# An antibody around a tyrosine loop of a HIRAN domain protein

Let us begin with a tyrosine. It sits on a loop of our target, a HIRAN domain-containing protein from Clostridia, and both chains of an antibody Fv gather around it.

Here is the target: MDSIYFAITGLNNYYSSKILKPGMIVKLEKDYNNDYDDEAIAVTLPYLGKVGYVANSVGTVPRGCYSAGRLYDKFGSYAYAAVKFVGKDFAIAEFLEDDFIKITIKFKLKEKRRKKHKNKA

And here is the starting Fv: VH: EVQLVQSGAEVKKPGASVKVSCKASGYTDDLSSMHWVRQAPGQGLEWIGGIHLLAGKKYYRRKFQGRVTMTADTSTSTVYMELSSLRSEDTAVYYCARTEYDYTVPTYLIAYWGQGTLVTVSS VL: DVQVTQSPSSLSASVGDRVTITCRSSQSTDDGSFFSFLSWYLHKPGKAPQLLIYDADIRASGVPDRFSGSGSGTDFTLTISSLQPEDFATYYCLQFYNQLYTFGQGTKVEIK

Co-folded model of the target and the binder:
């Protein structure tokens, strides 16, 4: 099972790369209202909303990454990804497949809460 | 531990403006958002709006749109809420609040609260 | 606009009683994310609000075991399993939806 990586671009049209950190979980949402790209996948965070898009052009898709077009059919309306690297005007993220990963992420959050409570108590 | 300290009580006349400050200490990460919540006498808690510290993005509840302005000074870790065209029904205790930040904990979660600032609007 | 309604608006109970407070939203908290976007707060006169429960069912740090939360979608419950004298307060649920926050109207818990 090889990991699926993609680039997050267009950050400077929103809040720049400063609001992203490695390890951060981002949401992927299909952007059905995008007149310029039938395969547009928005990247969103709680509160901020859209912060960028999955790269889908020759000039923006790095070697070894999926384009938005290759990623589009891997999920329904929503998916999640983990930020791996943050550049000056782009980021690289790892696609988290299927609903089982949502359950696994929730379990990791409950595990971290138990450890934090034990350490603080 | 994050601590939020608000400016002191204010007495204002109808039609004036008030600007309440909230200074954070013990935390330096700007990925949090800051929020303002009020409680008028005999009423429940009411969210007014918020500002994301690093991004500068603001959202206000519709009833306050046009009367409220929120700003942040990240160099002093201070946020401000200015409420204009004050009315007697704006008399309330105003709280600042801050979201918890963690890569894996939801950043929407309001977790830390200031001590409150009483604003009294009377003729 | 999201509407959030708590029930009951007030109640009286004795020390040791089990207390249940409900929160109902006109809008589901589920948006395809793994967070429930609902939290519970305690508020006493003269003090700042205090976070009790987040993500519907996770206790905040330092909150006693007698407090628990449950629910999903539009219907949520806060339970105090054995009421203590320090638990008289007003309780609020808070929903985050579409970048906005909405409090319930509050539930005042009074000790008999």
């Amino acid at each position: 099972m090889d990991s699926i990586y993609f680039a997050i671009t267009g950050l400077n049209n929103y809040y720049s790369s400063k609001i992203l950190k490695p390890g951060m979980i981002v949401k992927l949402e299909k952007d059905y209202n995008n007149d310029y790209d039938d395969e547009a996948i928005a990247v969103t965070l709680p509160y901020l909303g859209k912060v960028g898009y999955v790269a889908n052009s020759v000039g923006t898709v790095p070697r070894g990454c999926y384009s938005a077009g290759r990623l589009y059919d891997k999920f329904g309306s929503y998916a999640y990804a983990a930020v791996k690297f943050v550049g000056k005007d782009f980021a690289i993220a790892e696609f988290l497949e299927d609903d089982f990963i949502k359950i696994t992420i929730k379990f990791k959050l409950k595990e971290k809460r138990r450890k934090k409570h034990k350490n603080k108590a | 531990e994050v601590q939020l300290v608000q400016s002191g009580a204010e007495v204002k006349k109808p039609g004036a403006s008030v600007k309440v400050s909230c200074k954070a200490s013990g935390y330096t990460d700007d990925l949090s958002s800051m929020h303002w919540v009020r409680q008028a006498p005999g009423q429940g808690l009411e969210w007014i709006g918020g500002i994301h510290l690093l991004a500068g993005k603001k959202y206000y509840r519709r009833k306050f749109q046009g009367r409220v302005t929120m700003t942040a000074d990240t160099s002093t870790s201070t946020v401000y809420m200015e409420l204009s065209s004050l009315r007697s029904e704006d008399t309330a205790v105003y709280y600042c609040a801050r979201t918890e930040y963690d890569y894996t904990v939801p950043t929407y979660l309001i977790a830390y609260w200031g001590q409150g600032t009483l604003v009294t609007v009377s003729s | 606009d999201v509407q959030v309604t708590q029930s009951p608006s007030s109640l009286s109970a004795s020390v040791g009683d089990r207390v249940t407070i409900t929160c109902r939203s006109s809008q589901s908290t589920d948006d395809g994310s793994f967070f429930s976007f609902l939290s519970w707060y305690l508020h006493k006169p003269g003090k700042a609000p205090q976070l009790l429960i987040y993500d519907a069912d996770i206790r905040a740090s330092g909150v006693p075991d007698r407090f628990s939360g449950s629910g999903s979608g539009t219907d949520f419950t806060l339970t105090i399993s054995s009421l203590q004298p320090e638990d008289f307060a007003t309780y609020y649920c808070l929903q985050f939806y579409n970048q906005l926050y909405t409090f319930g109207q509050g539930t005042k818990v009074e000790i008999k």

That tyrosine is target Y47, flanked by P46 and L48. Antibody residues carry the label VH or VL and are numbered sequentially along each chain. Every structure and every effect on binding here is computed, not measured. We will compare a series of variants, each built on the best design so far.

## The flanks: CDR-H2 and CDR-L1

When VH L54D is introduced, the predicted complex is far weaker. This CDR-H2 leucine rests against K18 and I19 on a target helix, and with aspartate the Fv cannot be placed reliably. An acid near a lysine may sound attractive, but the patch probably needs a nonpolar partner.

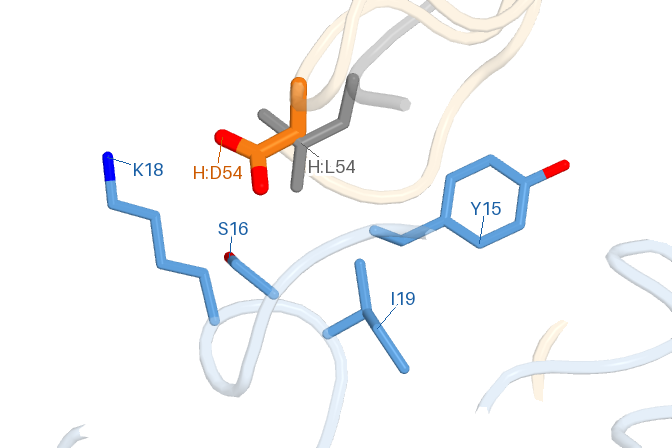
VH L54D beside target Y15, K18 and I19, with the old side chain gray, the new one orange and the target blue. Throughout, dashed lines are the polar contacts of just the one model drawn; only those that persist from model to model count as bonds in the text.

Variant VL D31H is modelled as a severely compromised binder. The CDR-L1 aspartate forms a salt bridge with target K27, which a mostly neutral histidine is unlikely to replace. That is only an inference, since this design also has no dependable pose. We stay with the starting Fv.

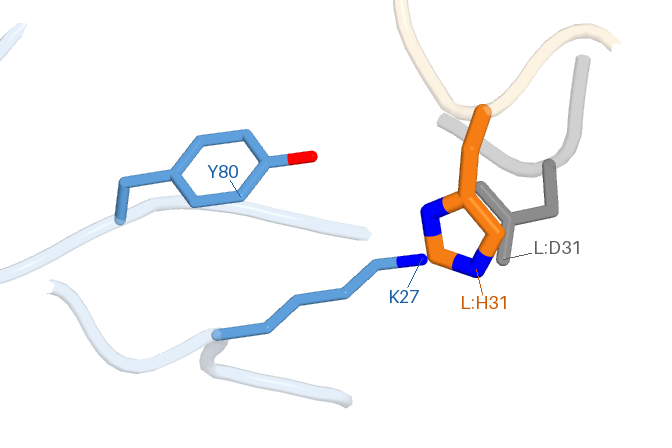
VL D31H, laid onto the earlier design's pose, near target K27 and Y80.

## CDR-H3 and the surface beside the loop

With VH L109W, predicted binding improves. The leucine in CDR-H3 has no consistent partner, whereas the larger tryptophan reaches the target's own L109, and VH V105 gains contact with target I105. Extra nonpolar contact plausibly explains the gain, and we carry the mutation forward.

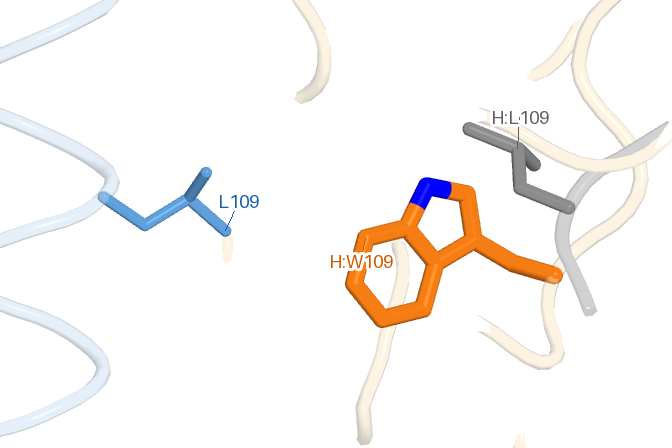
VH L109W and target L109.

Next, VH P106L: it seems to help predicted binding a great deal. Proline touches target I25 and P46; leucine keeps both and extends to Y80, apparently filling this hydrophobic surface more fully. Elsewhere, VH Y103 settles against target G23 and M24, and VH K57 gains a hydrogen bond to the backbone of target L48, although VH W109 loses its contact. This becomes the best design so far.

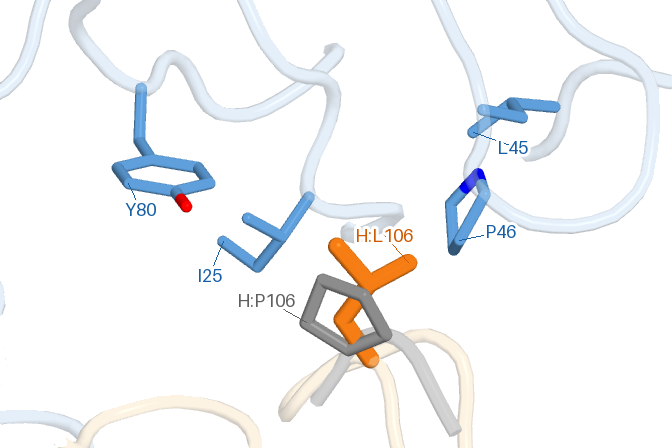
VH P106L among target I25, L45, P46 and Y80.

When VH V105M and VL F37Y go in together, the computed complex is about as tight as before. Methionine keeps the valine's contacts with target K108 and L109 and trades I105 for K112. The VL ring meets target P46 with or without a hydroxyl. These look like even exchanges, and neither is kept.

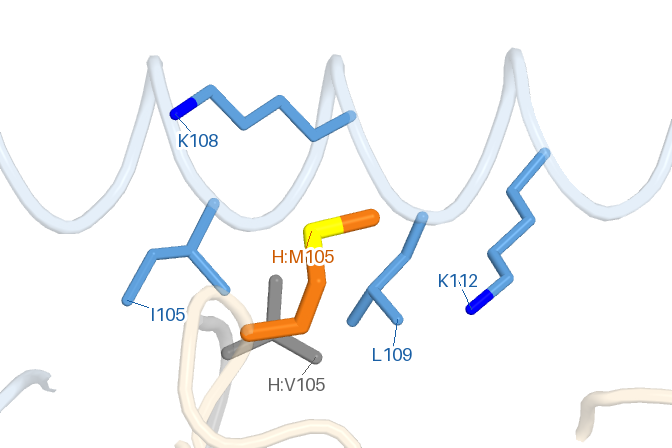
VH V105M with target I105, K108, L109 and K112.

## Around the tyrosine loop

Variant VH K57Y comes out as a poorer binder in the prediction. Both side chains lie against target Y15 and L48, but tyrosine lacks the lysine's hydrogen bond to the L48 backbone. A flexible chain ending in an amine may reach that backbone more easily than a rigid ring can. Lysine stays.

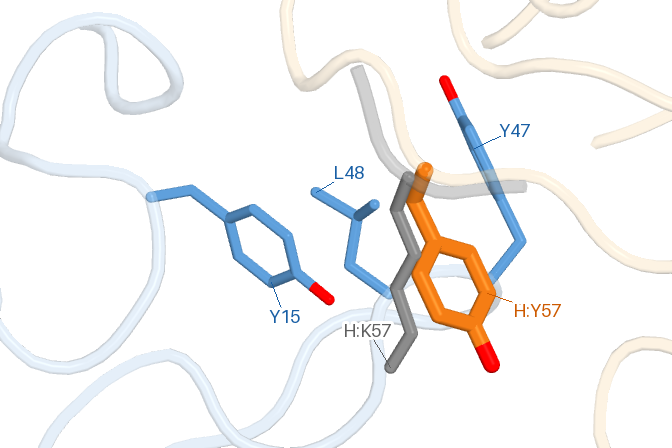
VH K57Y beside target Y15, Y47 and L48.

As for VH T104W with VL F96W, predicted binding suffers badly. The threonine only grazes target G23, I25, I105 and K108, and its replacement leans on G23. At VL 96, tryptophan keeps target Y47 but gives up P46. CDR-H2 gains contacts with Y47, while VH V105 loses target K108. The bulkier rings may fit poorly, but we cannot say which is responsible, and we keep neither.

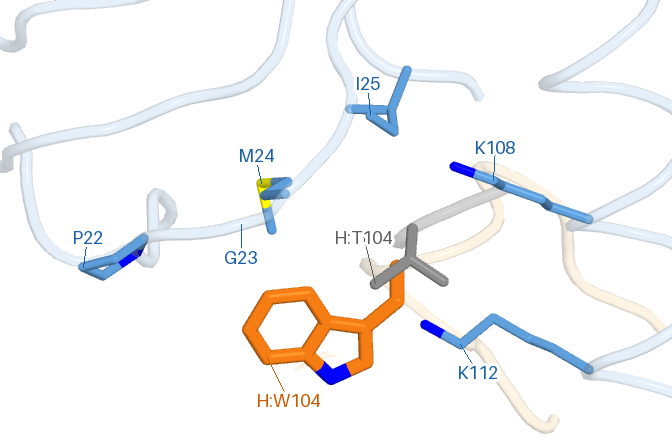
VH T104W with target G23, I25, K108 and their neighbours.

## The rim toward the target's C-terminus

A quick look at VH V105T: it seems neutral for predicted binding. Threonine, similar in shape to valine but more polar, still meets target K108 and L109 while letting go of I105. Contacts of VL D31 with target Y78 and VL I58 with target L109 also disappear, at no evident cost. The best design so far is unchanged.

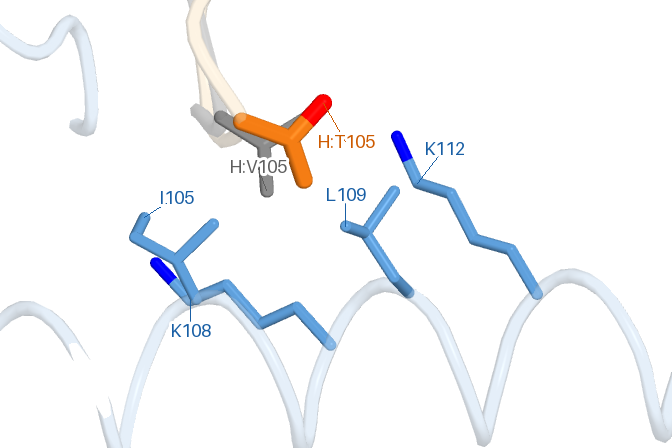
VH V105T near target I105, K108, L109 and K112.

When VL D57S is introduced, modelled affinity is much the same. This CDR-L2 aspartate merely brushes target R113, and serine has no regular partner, so there is probably little to lose. We do not take it forward.

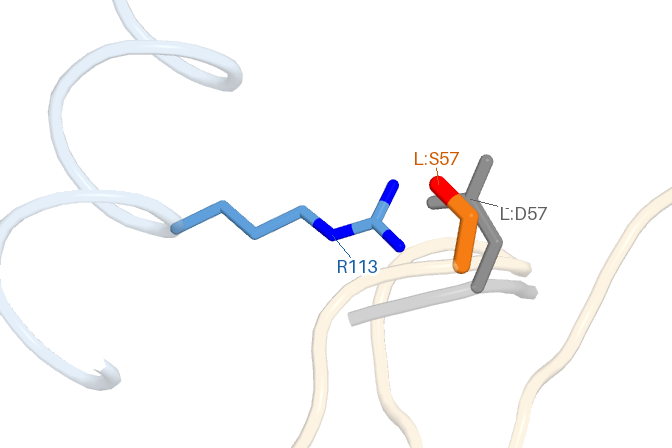
VL D57S and target R113.

Variant VL F34A is predicted to bind about as well as the best design so far. The CDR-L1 phenylalanine lies against target I101 and K102, while alanine scarcely reaches K102. The mutation is not kept, but notice that a large ring can touch the target and apparently contribute little.

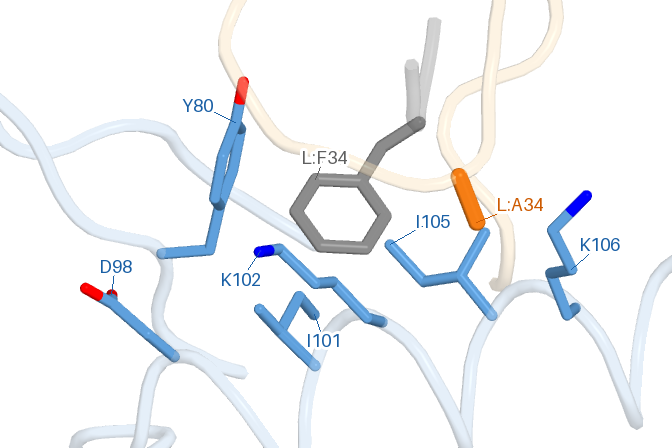
VL F34A with target I101, K102 and surrounding residues.

Turning to VL F34V with VL D57F, computed binding is essentially unaffected. Valine gives up target I101 and K102, and the new phenylalanine loses the aspartate's faint contact with target R113. Neither finds a steady partner, and the hydrogen bond from VH K57 to target L48 goes too. Both positions seem tolerant, and we leave them as they are.

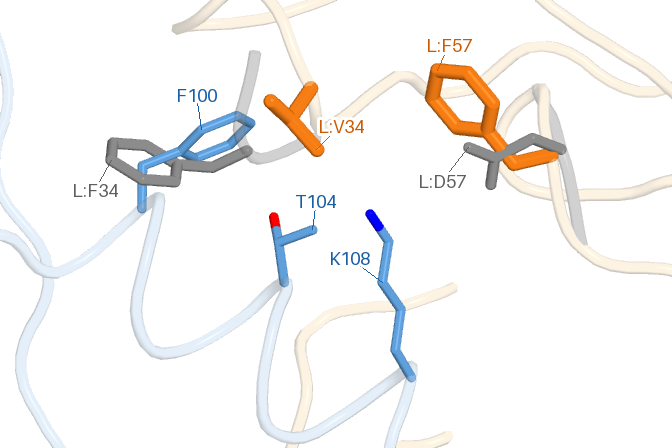
VL F34V and VL D57F, with the old binder laid onto the new pose, alongside target F100, T104 and K108.

Now VH V105T with VL F34S: the pair seems to help predicted binding. VH 105 withdraws from target I105 and L109 and only skims K108. VL 34 leaves target I101 and K102 for a glancing contact with K27. The pose shifts, so that VH H35 meets target Y47 and the backbones of VH G50 and I51 hydrogen-bond to it. In exchange, VH Y108 leaves Y47, VL D31 leaves target Y78, and VH K57 loses its bond to target L48.

Perhaps a looser rim lets the Fv seat better around the tyrosine. VH V105T alone is neutral and VL F34S is not tested alone, so the credit goes to the pair. Both join the best design so far.

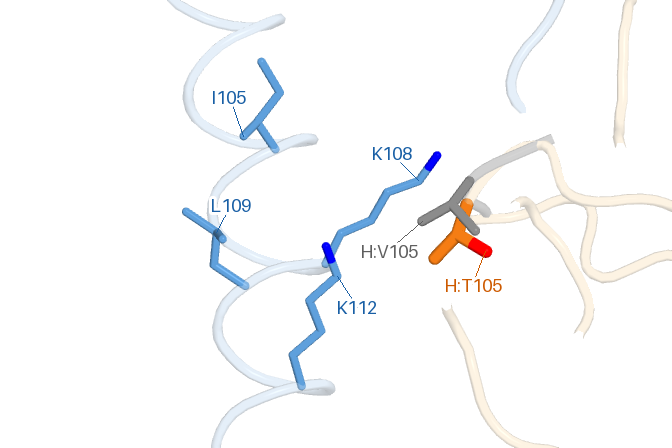
VH V105T, from the design that also carries VL F34S, with target I105, K108, L109 and K112.

## The helix patch and the VL framework

When VH L54N is introduced, the modelled complex is much weaker. Asparagine exchanges the leucine's contacts with target K18 and I19 for a hydrogen bond to the backbone of target Y15. The pose moves, and although VH D102 gains a salt bridge with target K116, VH H35 and G50 lose hold of Y47. Both polar replacements fare badly here, which suggests that leucine's hydrophobicity matters. We keep it.

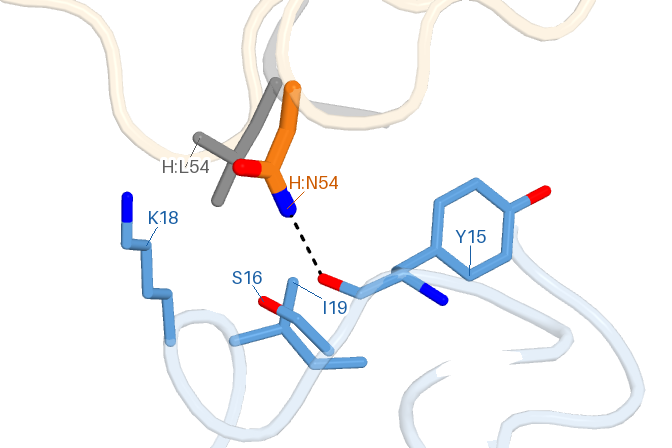
VH L54N beside target Y15, S16, K18 and I19.

Variant VL Y54A is expected to be a weaker binder. Neither residue at this framework position touches the target steadily, so direct contacts do not explain it. The pose shifts, with new hydrogen bonds to target Y15 and K27, but the backbones of VH G50 and K57 lose theirs to Y47. The framework tyrosine may support the binding loops, and it stays.

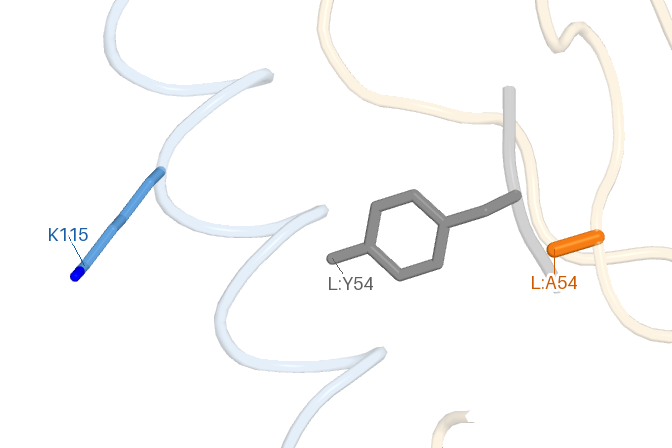
VL Y54A and target K115.

In the case of VH L31N with VL Y101F, predicted binding suffers. The CDR-H1 leucine covers target I19 and K21, whereas asparagine hydrogen-bonds to the I19 backbone. VL 101 has no stable contact in either form, and a new salt bridge from VL D57 to target R113 does not rescue the design. Lost nonpolar contact is a plausible cause, though the two mutations are not separated. Both are set aside.

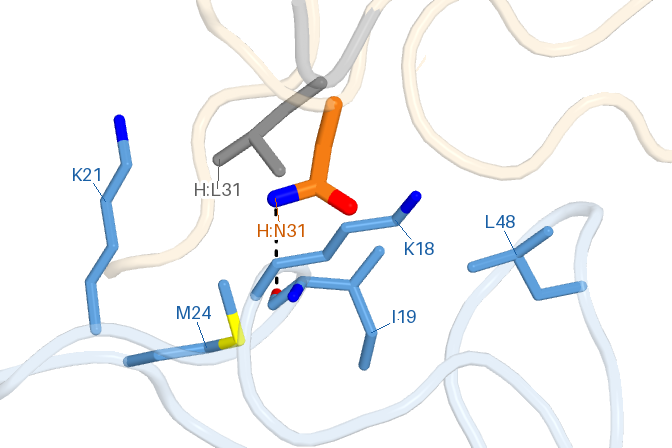
VH L31N among target K18, I19, K21, M24 and L48.

## The cradle for target P46 and Y47

Consider VH Y101F: it seems to hurt predicted binding severely. This CDR-H3 tyrosine sits against target P46, while phenylalanine makes only slight contact with L45 and P46. VH A55 also loses target L48, and VH Y108 gains Y47. The hydroxyl may hold the ring or its loop in place, but no hydrogen bond to the target accounts for so large an effect. Tyrosine stays.

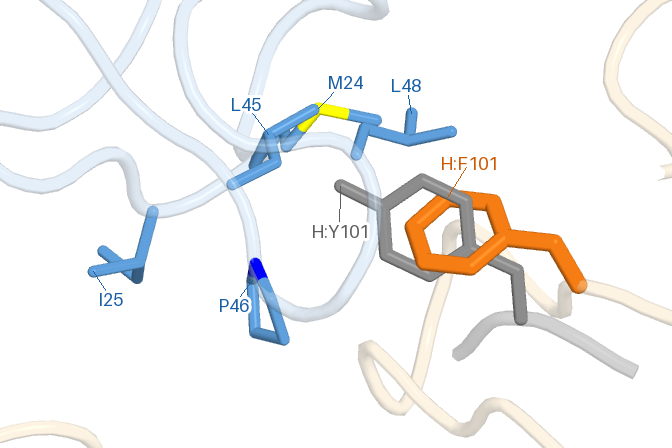
VH Y101F near target M24, I25, L45, P46 and L48.

When VH H35Q and VL D55Y are introduced, the predicted complex is weaker. Glutamine hardly reaches target Y47, where histidine makes firm contact. The new VL tyrosine finds target L109, where aspartate has no partner. VH S33 and Y108 gain contact with Y47 and VL D57 pairs with target K106, but the backbones of VH G50, I51 and K57 lose their hydrogen bonds to Y47. The gains apparently fail to repay that loss, though we cannot blame either mutation alone. Neither is kept.

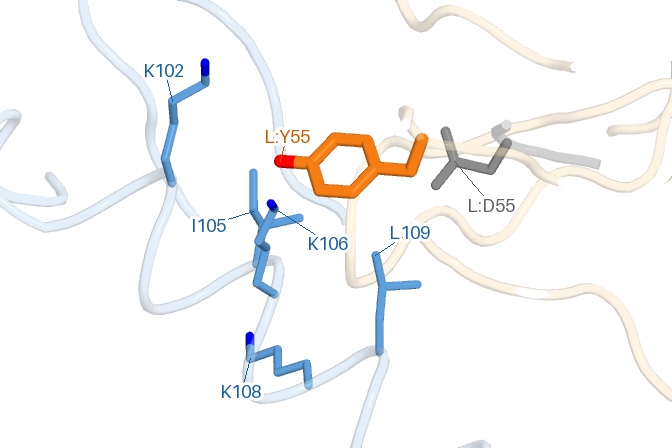
VL D55Y with target K102, I105, K106, K108 and L109.

## What this target wants

The best design overall carries VH V105T, P106L and L109W with VL F34S. It is predicted to bind far better than the start, and its interface is modelled with confidence.

Here is its sequence: VH: EVQLVQSGAEVKKPGASVKVSCKASGYTDDLSSMHWVRQAPGQGLEWIGGIHLLAGKKYYRRKFQGRVTMTADTSTSTVYMELSSLRSEDTAVYYCARTEYDYTTLTYWIAYWGQGTLVTVSS VL: DVQVTQSPSSLSASVGDRVTITCRSSQSTDDGSSFSFLSWYLHKPGKAPQLLIYDADIRASGVPDRFSGSGSGTDFTLTISSLQPEDFATYYCLQFYNQLYTFGQGTKVEIK

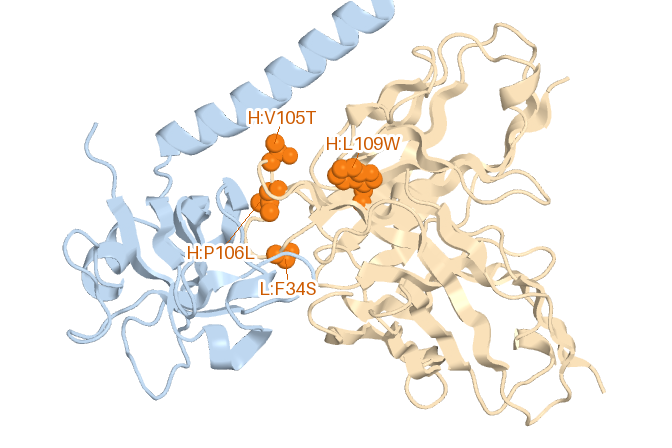
The whole final complex, with the target pale blue, the binder pale orange and the side chains that differ from the start as orange spheres.

The predictions favor a binder that encloses target Y47, using VH H35, H52 and Y59 and VL F96 and Q99, with hydrogen bonds from the CDR-H2 backbone. Next door, target P46 is met by aromatic rings: VL F35, VL F37 and VH Y101, where tyrosine is strongly preferred to phenylalanine.

They also favor leucines on the flanking nonpolar surfaces: VH 106 against target I25, P46 and Y80, VH 54 against K18 and I19, and probably VH 31 against I19 and K21. Tryptophan is preferred to leucine at VH 109, although its direct contact does not persist. Lysine at VH 57, aspartate at VL 31 and the framework tyrosine at VL 54 each outrank the alternative tried.

The rim is more forgiving, and small polar residues at VH 105 and VL 34 are favored as a pair. What the predictions advise against is making the helix-facing leucines polar, placing tryptophans at VH 104 and VL 96 together, or adding contacts at the edge while loosening the hold on target Y47.